The binder covered a face of a BrnT family toxin from Haliscomenobacteraceae that is built mainly from beta strands, with loops and helical segments at its edges. The binder was a 123-residue nanobody (VHH). All structures and binding outcomes described here came from computational prediction, with nothing measured.

Target sequence, possibly one domain of the protein: MPDFEWDEKKNESNKKKHGLSFEQGSKVFDDPNRLQQIKTRGTERRYLTVGKAFKVFMTVIYTVRNLAFRIISVRRSRKDEREAYLTNSLTKQDDEYE

Starting nanobody: QVQLVESGGGLAKPGGSLRLSCVATGTIFRIYAMGWYRQAPGKDRELVAEIFSSGAPKYADSVKGRFTISRDDAKNAVYLQMSDLKSEDTAVYYCNILEQRGRGRWFPLNFYWGQGTRVTVSS

Computed backbone of the complex, before any changes:
């Protein structure tokens, strides 16, 4: 498990906006079926992870700093993100990436 | 599982050269990027160089023109040729591989880190 960090004021804002804390979002990283996208913005790389925790699909946006995952935002996953997760789970038994 | 084996660190004089090597053991499905980070005492770990699956390199500004990253896909290896070394290059250098386990917009991603190799540049 990586270490997690975040800005506590942003965590408070995220709870008001999305009803989810960064601590709750961090539990997505316990999901072995989680999927990711990589977004490069200038010199900084951002990661989006869609996964399941507490029976909820969440999308966590984070960066990697000093070997820690710095969480930037947590929200409920969109329909296309949940569909990607579910499709990948169904195909995981096959060698899909030749 | 996958392990990264780093070598090539050591002591160098200013203006000197070192070549770092990193070889992955085990099976890697698809490399998104591989590269080198460094951490000087009391500093944050920073990107030095990385090379994407396309072969395109990316360098930190502080090392452009002095360092060259390269890869050998047959060996799952990444190399860092360091030239014109300066005292500020003193750090522990860590190999990193990002494994992309899928081709879609969303895919599993694995982070692999080496244990680090020390580079010291001093008179």
């Amino acid at each position: 498990m990586p270490d997690f960090e975040w800005d506590e004021k942003k965590n408070e804002s995220n709870k008001k906006k999305h009803g989810l804390s960064f601590e709750q979002g961090s539990k997505v990283f316990d999901d072995p079926n989680r999927l990711q996208q990589i977004k490069t913005r200038g010199t900084e790389r951002r990661y989006l992870t869609v996964g399941k925790a507490f029976k909820v699909f969440m999308t966590v946006i984070y960066t990697v700093r000093n070997l820690a995952f710095r969480i930037i935002s947590v929200r409920r996953s969109r329909k296309d993100e949940r569909e990607a997760y579910l499709t990948n789970s169904l195909t995981k038994q096959d060698d899909e990436y030749e | 599982q996958v392990q990264l084996v780093e070598s090539g660190g050591g002591l160098a004089k200013p203006g000197g050269s070192l070549r770092l090597s990193c070889v992955a053991t085990g099976t890697i499905f698809r490399i998104y990027a591989m590269g080198w980070y460094r951490q000087a005492p009391g500093k944050d770990r920073e990107l030095v160089a990385e090379i994407f699956s396309s072969g395109a390199p990316k360098y930190a500004d502080s090392v452009k023109g002095r360092f060259t990253i390269s890869r050998d896909d047959a060996k799952n290896a990444v190399y860092l040729q360091m030239s014109d070394l300066k005292s500020e290059d003193t750090a522990v250098y860590y190999c990193n591989i990002l494994e992309q386990r899928g081709r879609g917009r969303w895919f599993p991603l694995n982070f692999y880190w080496g244990q680090g190799t020390r580079v010291t540049v001093s008179s």

Residues are numbered sequentially along each chain, without an antibody numbering scheme. Each step made substitutions in the template, the best binder up to that point, and was compared with it.

## Step 1: positions 50, 103, 108

On the matter of E50->Y, R103->W and P108->V, predicted binding suffered badly, and the variant could not be placed reliably. In the template, E50 in CDR2 formed a salt bridge with target R45, which neutral tyrosine cannot make. In CDR3, R103 had hydrogen-bonded to the backbone of target E98, and P108 had rested against target L35.

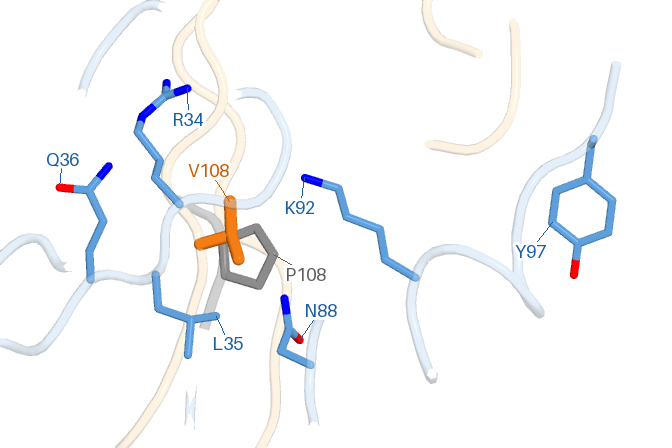
P108->V near target R34, L35 and Q36, with the old side chain gray, the new one orange and target residues blue. These views use one predicted model apiece and draw its polar contacts as dashes; the text follows the consensus of the predictions, so the two can differ.

## Step 2: positions 98, 111

With L98->W and F111->M, both in CDR3, computed affinity fell steeply, and no dependable complex emerged. L98 had only grazed target R45 and Y47, while F111 sat against target Y47, V64 and F69. Flexible methionine may have filled that hydrophobic patch poorly, or tryptophan may have crowded its edge.

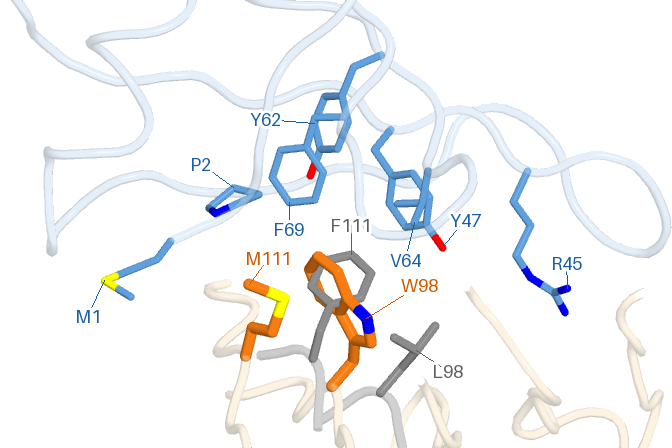
F111->M and L98->W with target R45, Y47, V64 and F69.

## Step 3: positions 98, 101

The predicted effect of L98->F and R101->D on affinity was strongly detrimental, leaving the binding position uncertain. The ring may have been too bulky beside target R45 and Y47. The charge reversal at CDR3 position 101, which had brushed target E96, could also have introduced repulsion.

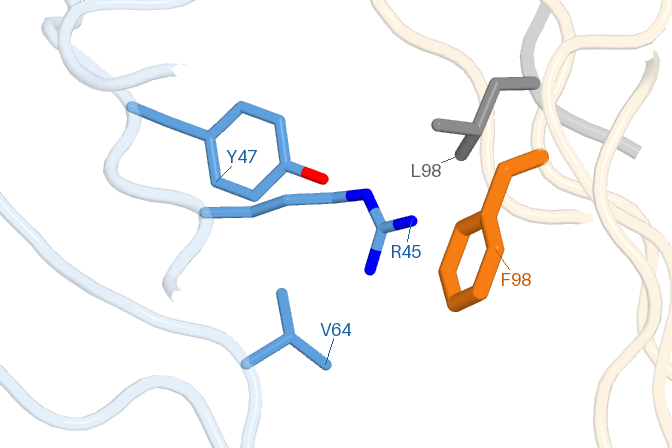
L98->F beside target R45, Y47 and V64.

## Step 4: positions 32, 109, 111

In silico, the affinity of the Y32->W, L109->I and F111->G variant declined sharply, with no trustworthy placement. Y32 in CDR1 had leaned on target I38, and L109 in CDR3 on target Q36, I38 and Y47. Glycine removed the ring covering the hydrophobic patch, a plausible cause, though the other substitutions also reshaped contacting side chains.

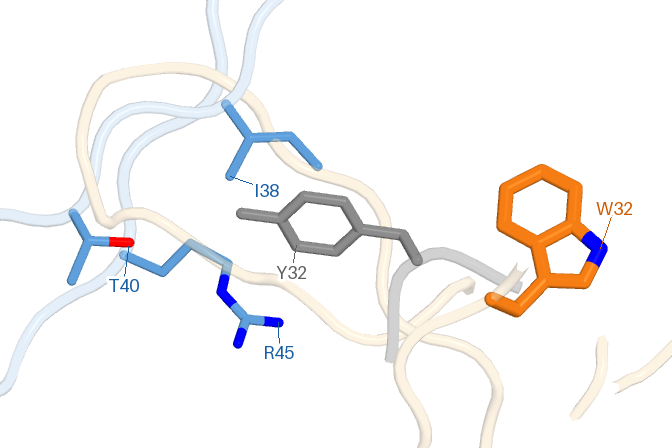
Y32->W near target I38, T40 and R45, with the variant laid onto the earlier design's pose.

## Step 5: positions 29, 50, 108

For F29->V, E50->I and P108->R, modelled binding suffered heavily, and the complex was unresolved. F29 in CDR1 had only skimmed target E98. As in step 1, the acid facing target R45 and the proline beside target L35 went together, so their effects could not be separated.

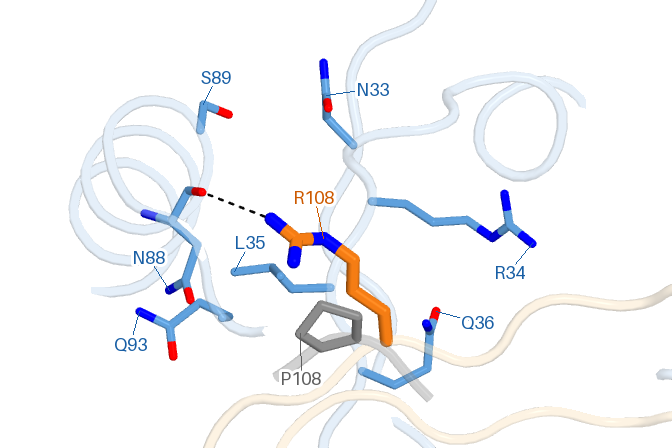
P108->R near target N33, R34, L35 and N88.

## Step 6: positions 29, 32, 106

With F29->Y, Y32->D and W106->I, predicted affinity dropped far, without a credible binding mode. W106 in CDR3 had lain among target L35, Q36, Q37, L48, T49, V50, E81 and A84, a site that isoleucine was probably too small to fill. Aspartate at 32 also put charge where tyrosine had met the nonpolar target I38.

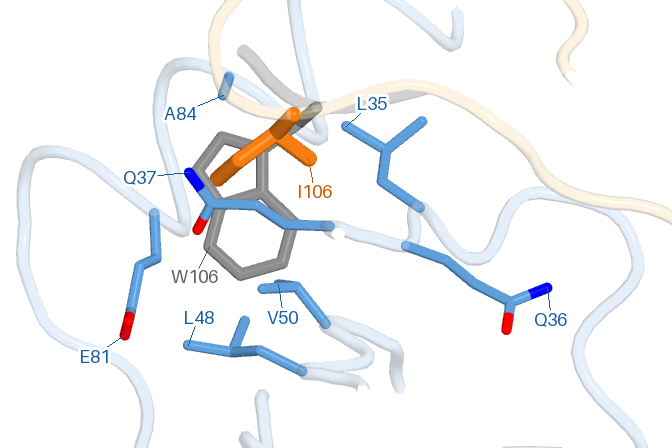
W106->I among target L35, Q37, L48, V50, E81 and A84.

## Step 7: positions 103, 107, 108

The computed effect of R103->Y, F107->W and P108->G was severely detrimental, and the binder found no clear position. F107 in CDR3 had paired its backbone with target Q36 and set its ring against target I38. A larger ring next to a flexible glycine may have unsettled that strand-like pairing.

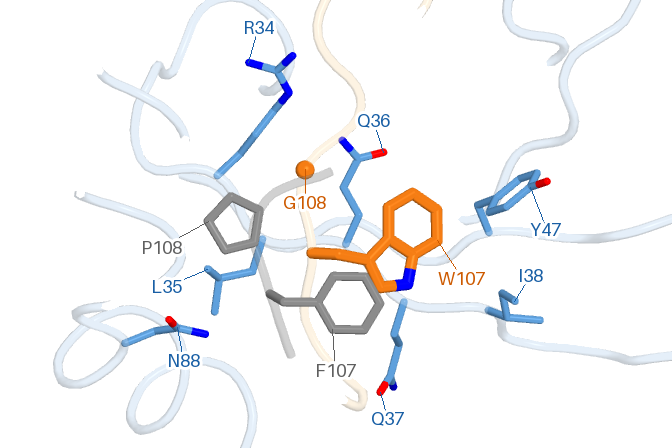
F107->W and P108->G along target L35, Q36, Q37 and I38.

## Step 8: positions 33, 98, 108

In silico, the affinity of the A33->L, L98->E and P108->K variant improved, and it became the template. Binder E98 lay against target Y47 and hydrogen-bonded to it, which leucine's side chain could not do. L33 in CDR1 reached lightly to target R45 and Y47, where alanine had made no steady contact.

K108 traded proline's contact with target L35 for glancing ones with target P32 through Q36 and N88, and F107 gained contact with target Q36 and Q37. The new hydrogen bond was an appealing explanation, but no substitution was tested alone.

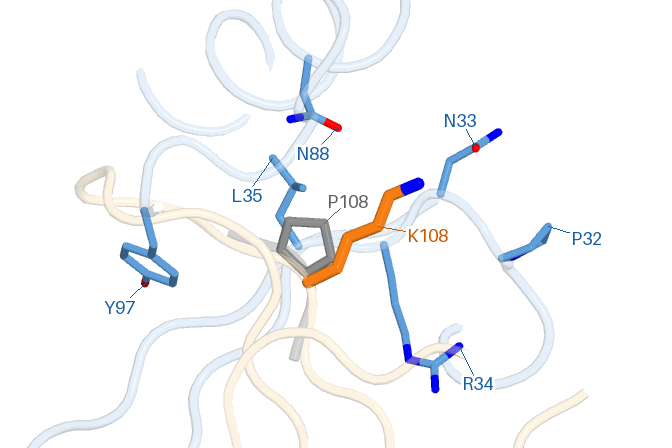
P108->K near target P32, N33, R34, L35 and N88.

## Step 9: positions 52, 57

On the matter of F52->L and P57->I, both in CDR2, predicted binding improved, and this variant became the template. Leucine lay against target R45 as phenylalanine had, and position 57 had no steady contact before or after. The binder's framework R45 gained a backbone hydrogen bond to target N66. The substituted residues' contacts did not explain the improvement.

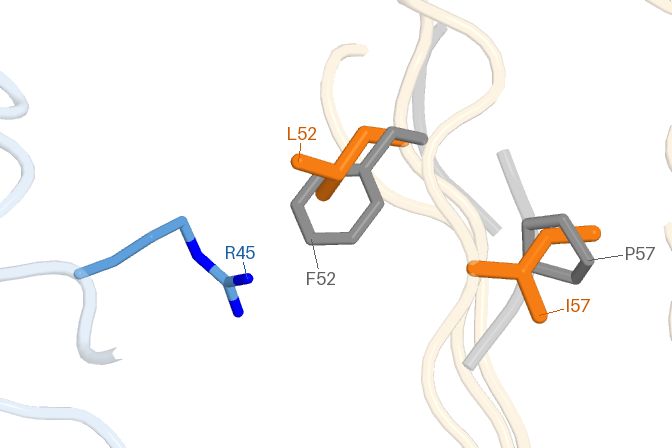
F52->L and P57->I with target R45.

## Step 10: positions 30, 101

With R30->S and R101->K, computed affinity stayed about where it was, and the template was kept. Serine in CDR1 gave up a faint contact with target D95, while neither residue at 101 engaged the target steadily. Both arginines appeared to contribute little.

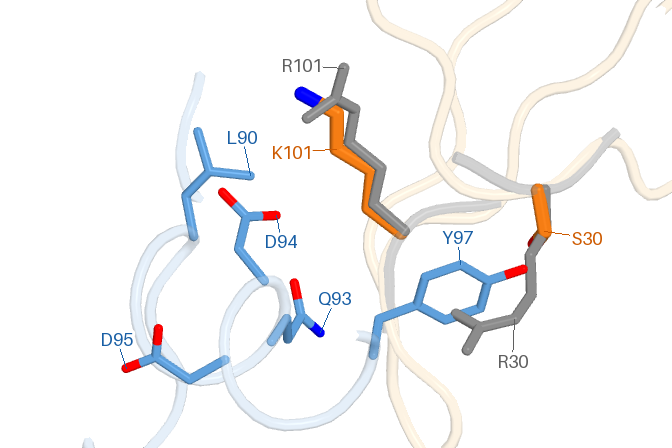
R101->K and R30->S with target Q93, D94, D95 and Y97.

## Step 11: positions 29, 105, 107

The predicted effect of F29->T, R105->Y and F107->Y was detrimental. Threonine loosened the contact F29 now made with target D95. Y105 in CDR3 kept the backbone hydrogen bond to target Q37 and added packing there. Y107 still paired with target Q36 but exchanged packing against target I38 for a hydrogen bond to its backbone. The lost nonpolar contact may have outweighed these gains.

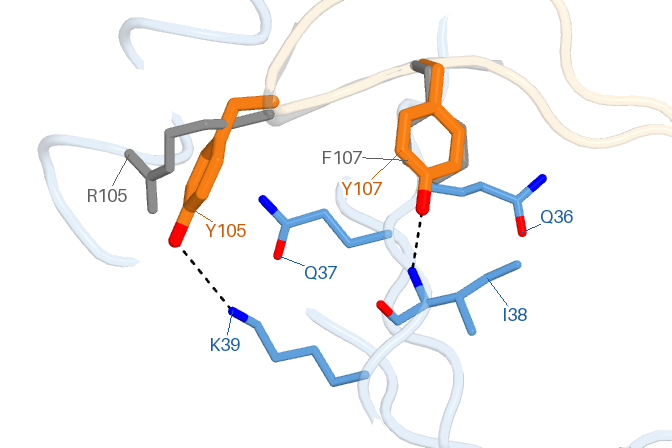
F107->Y and R105->Y along target Q36, Q37, I38 and K39.

## Step 12: positions 101, 103, 105

In silico, the affinity of the R101->K, R103->S and R105->P variant was on par with the template, which stayed. Positions 101 and 103 had no steady contacts either way. Proline preserved the backbone hydrogen bond to target Q37, presumably through its carbonyl oxygen, so the arginine side chain seemed dispensable.

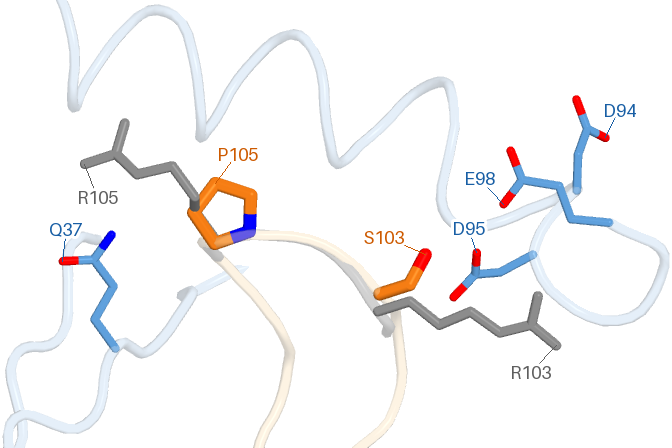
R105->P and R103->S with target Q37, D94, D95 and E98.

## Step 13: positions 103, 105

For R103->S and R105->P, modelled binding was essentially unaffected. Position 103 again stayed clear of the target, and the bond to target Q37 held. Binder K108 came near the like-charged target K92 without evident cost. Comparison with step 12 suggested that R101->K had made little difference.

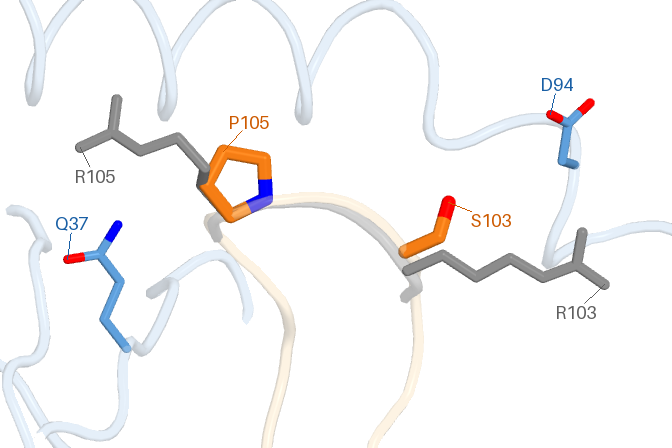
R105->P and R103->S with target Q37 and D94.

## Step 14: positions 103, 111

With R103->G and F111->L, predicted affinity fell sharply, and the binder shifted on the target. Leucine kept contact with target F69 but lost Y47 and V64, while binder F107 now met target Y47. Binder R45 lost its hydrogen bonds with target N66, and binder N96 left target L67. Position 103 had no steady contact and had tolerated serine, so losing the ring at 111 was the likelier cause, although glycine could have loosened the loop.

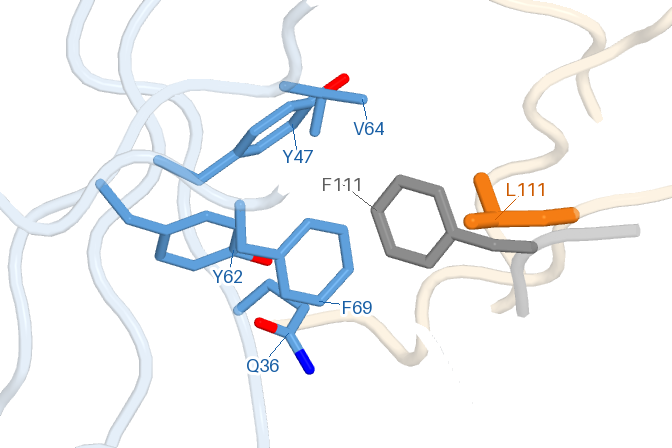
F111->L beside target Y47, Y62, V64 and F69.

## Step 15: positions 29, 32, 107

Little net effect on affinity was predicted for F29->Y, Y32->T and F107->I, and the template stood. Y29 drifted from target D95 toward Y97 and E98. T32 lost target I38 and only brushed target R45. I107 gave up side-chain contact with target Q36 and Q37 but retained the backbone pairing and the packing against I38.

Binder E50 lost its salt bridge with target R45, while binder E98 formed one, which may have compensated. At the framework, a backbone hydrogen bond to target N66 gave way to packing against target N66 and L67.

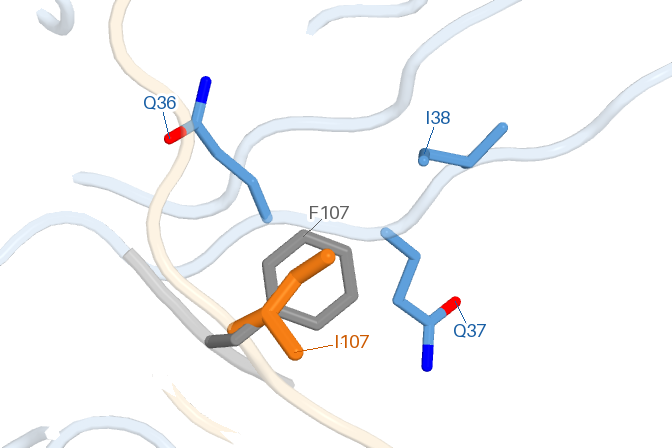
F107->I along target Q36, Q37 and I38.

## Step 16: positions 29, 33, 108

In silico, the affinity of the F29->Y, L33->A and K108->R variant declined, and it was set aside. New polar contacts appeared: Y29 hydrogen-bonded to the backbone of target D95, R108 formed a salt bridge with target E96, and binder E98 formed another with target R45. However, alanine no longer reached target Y47, and framework Y37 and R45 lost their hold on target N66. Salt bridges at the exposed rim may have been poor compensation.

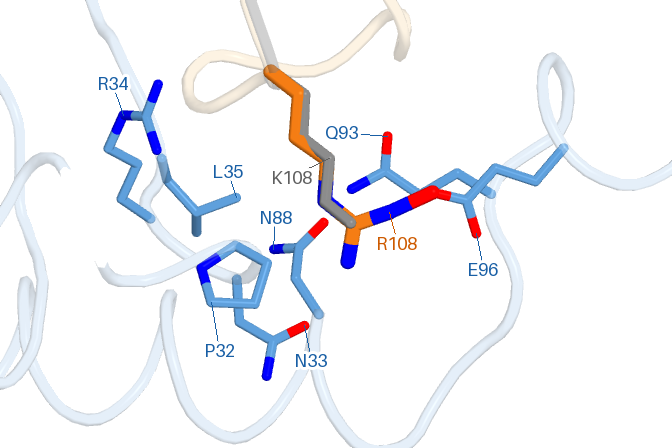
K108->R near target R34, L35, N88 and E96.

## Step 17: positions 50, 109, 111

On the matter of E50->I, L109->P and F111->M, predicted binding suffered greatly, and no convincing complex formed. The variant lacked both the acid that had bridged to target R45 and the ring over target Y47, V64 and F69. Proline, having no amide hydrogen, may also have broken the backbone bond from L109 to target Q36. Any of these might have sufficed.

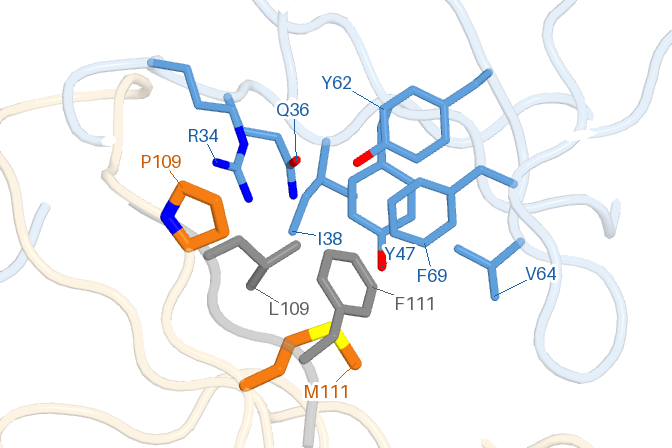
L109->P and F111->M with target Q36, I38, Y47, V64 and F69.

## Step 18: positions 29, 98, 105

With F29->Y, E98->L and R105->K, computed affinity fell. Leucine still lay against target Y47 but could not hydrogen-bond to it. Y29 moved from target D95 to Y97, and K105 kept the backbone bond to target Q37. Binder R45 lost a backbone bond to target N66, and binder N96 lost target L67. Since position 105 had tolerated even proline, the missing glutamate seemed the likelier cause.

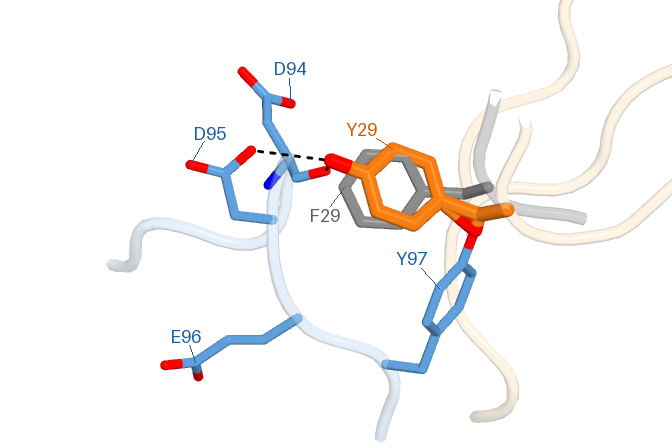
F29->Y near target D94, D95, E96 and Y97.

## Step 19: positions 29, 101

No real effect on affinity was predicted for F29->Y and R101->K, and the template was retained. Tyrosine lost the contact with target D95, position 101 remained free, and binder R45 lost a backbone bond to target N66. These contacts thus seemed expendable, pointing to the substitutions that accompanied F29->Y as the source of the declines in steps 16 and 18.

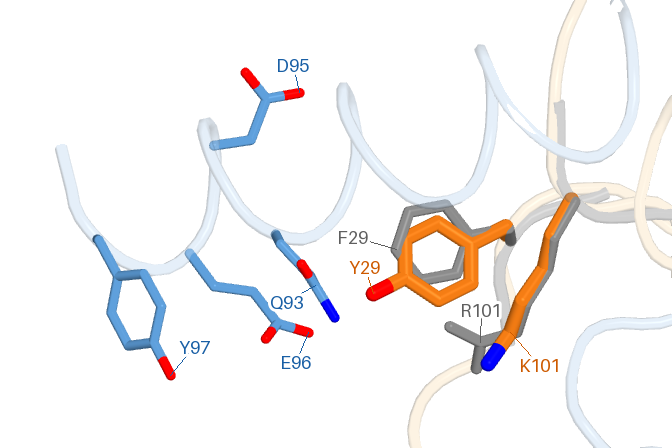
F29->Y and R101->K with target Q93, D95, E96 and Y97.

## The resulting design

The best design came from step 9 and carried A33->L, F52->L, P57->I, L98->E and P108->K. It was predicted to bind far better than the starting nanobody, with moderate confidence in the modelled interface.

Its sequence: QVQLVESGGGLAKPGGSLRLSCVATGTIFRIYLMGWYRQAPGKDRELVAEILSSGAIKYADSVKGRFTISRDDAKNAVYLQMSDLKSEDTAVYYCNIEEQRGRGRWFKLNFYWGQGTRVTVSS

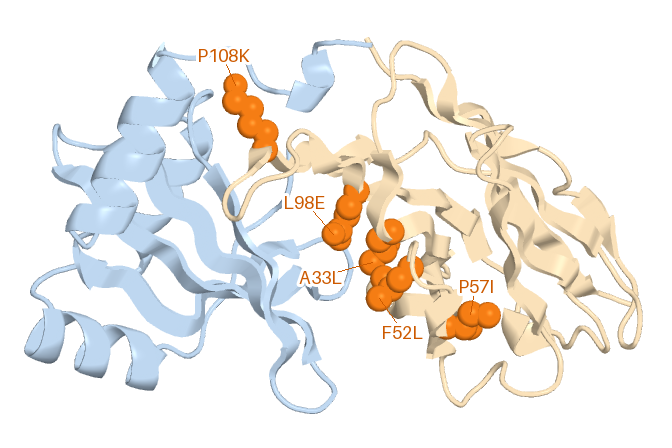
The whole final complex, with the target pale blue, the binder pale orange and side chains that differ from the start as orange spheres.

## What the target wanted

The predictions favored a CDR3 whose backbone at 105, 107 and 109 bonded to target Q36 and Q37, flanked by aromatic anchors: W106 among target L35, L48, V50 and A84, and F111 over target Y47, V64 and F69. Between them, L109 and a nonpolar residue at 107, phenylalanine or isoleucine, covered target I38.

They also favored acids near target R45 and Y47, supplied by binder E50 and E98, and framework Y37, R45 and W113 around target N66 and L67. L33, L52, I57 and K108 belonged to the improved designs, though their separate contributions were unknown. Binder positions 29, 30, 101, 103 and 105 tolerated some change.

Judging from substitutions made in combination, the predictions disfavored shrinking either anchor, replacing L109, removing the acid at 50 and putting an aromatic ring at 98. Extra polar contacts at the rim did not by themselves signal better predicted binding.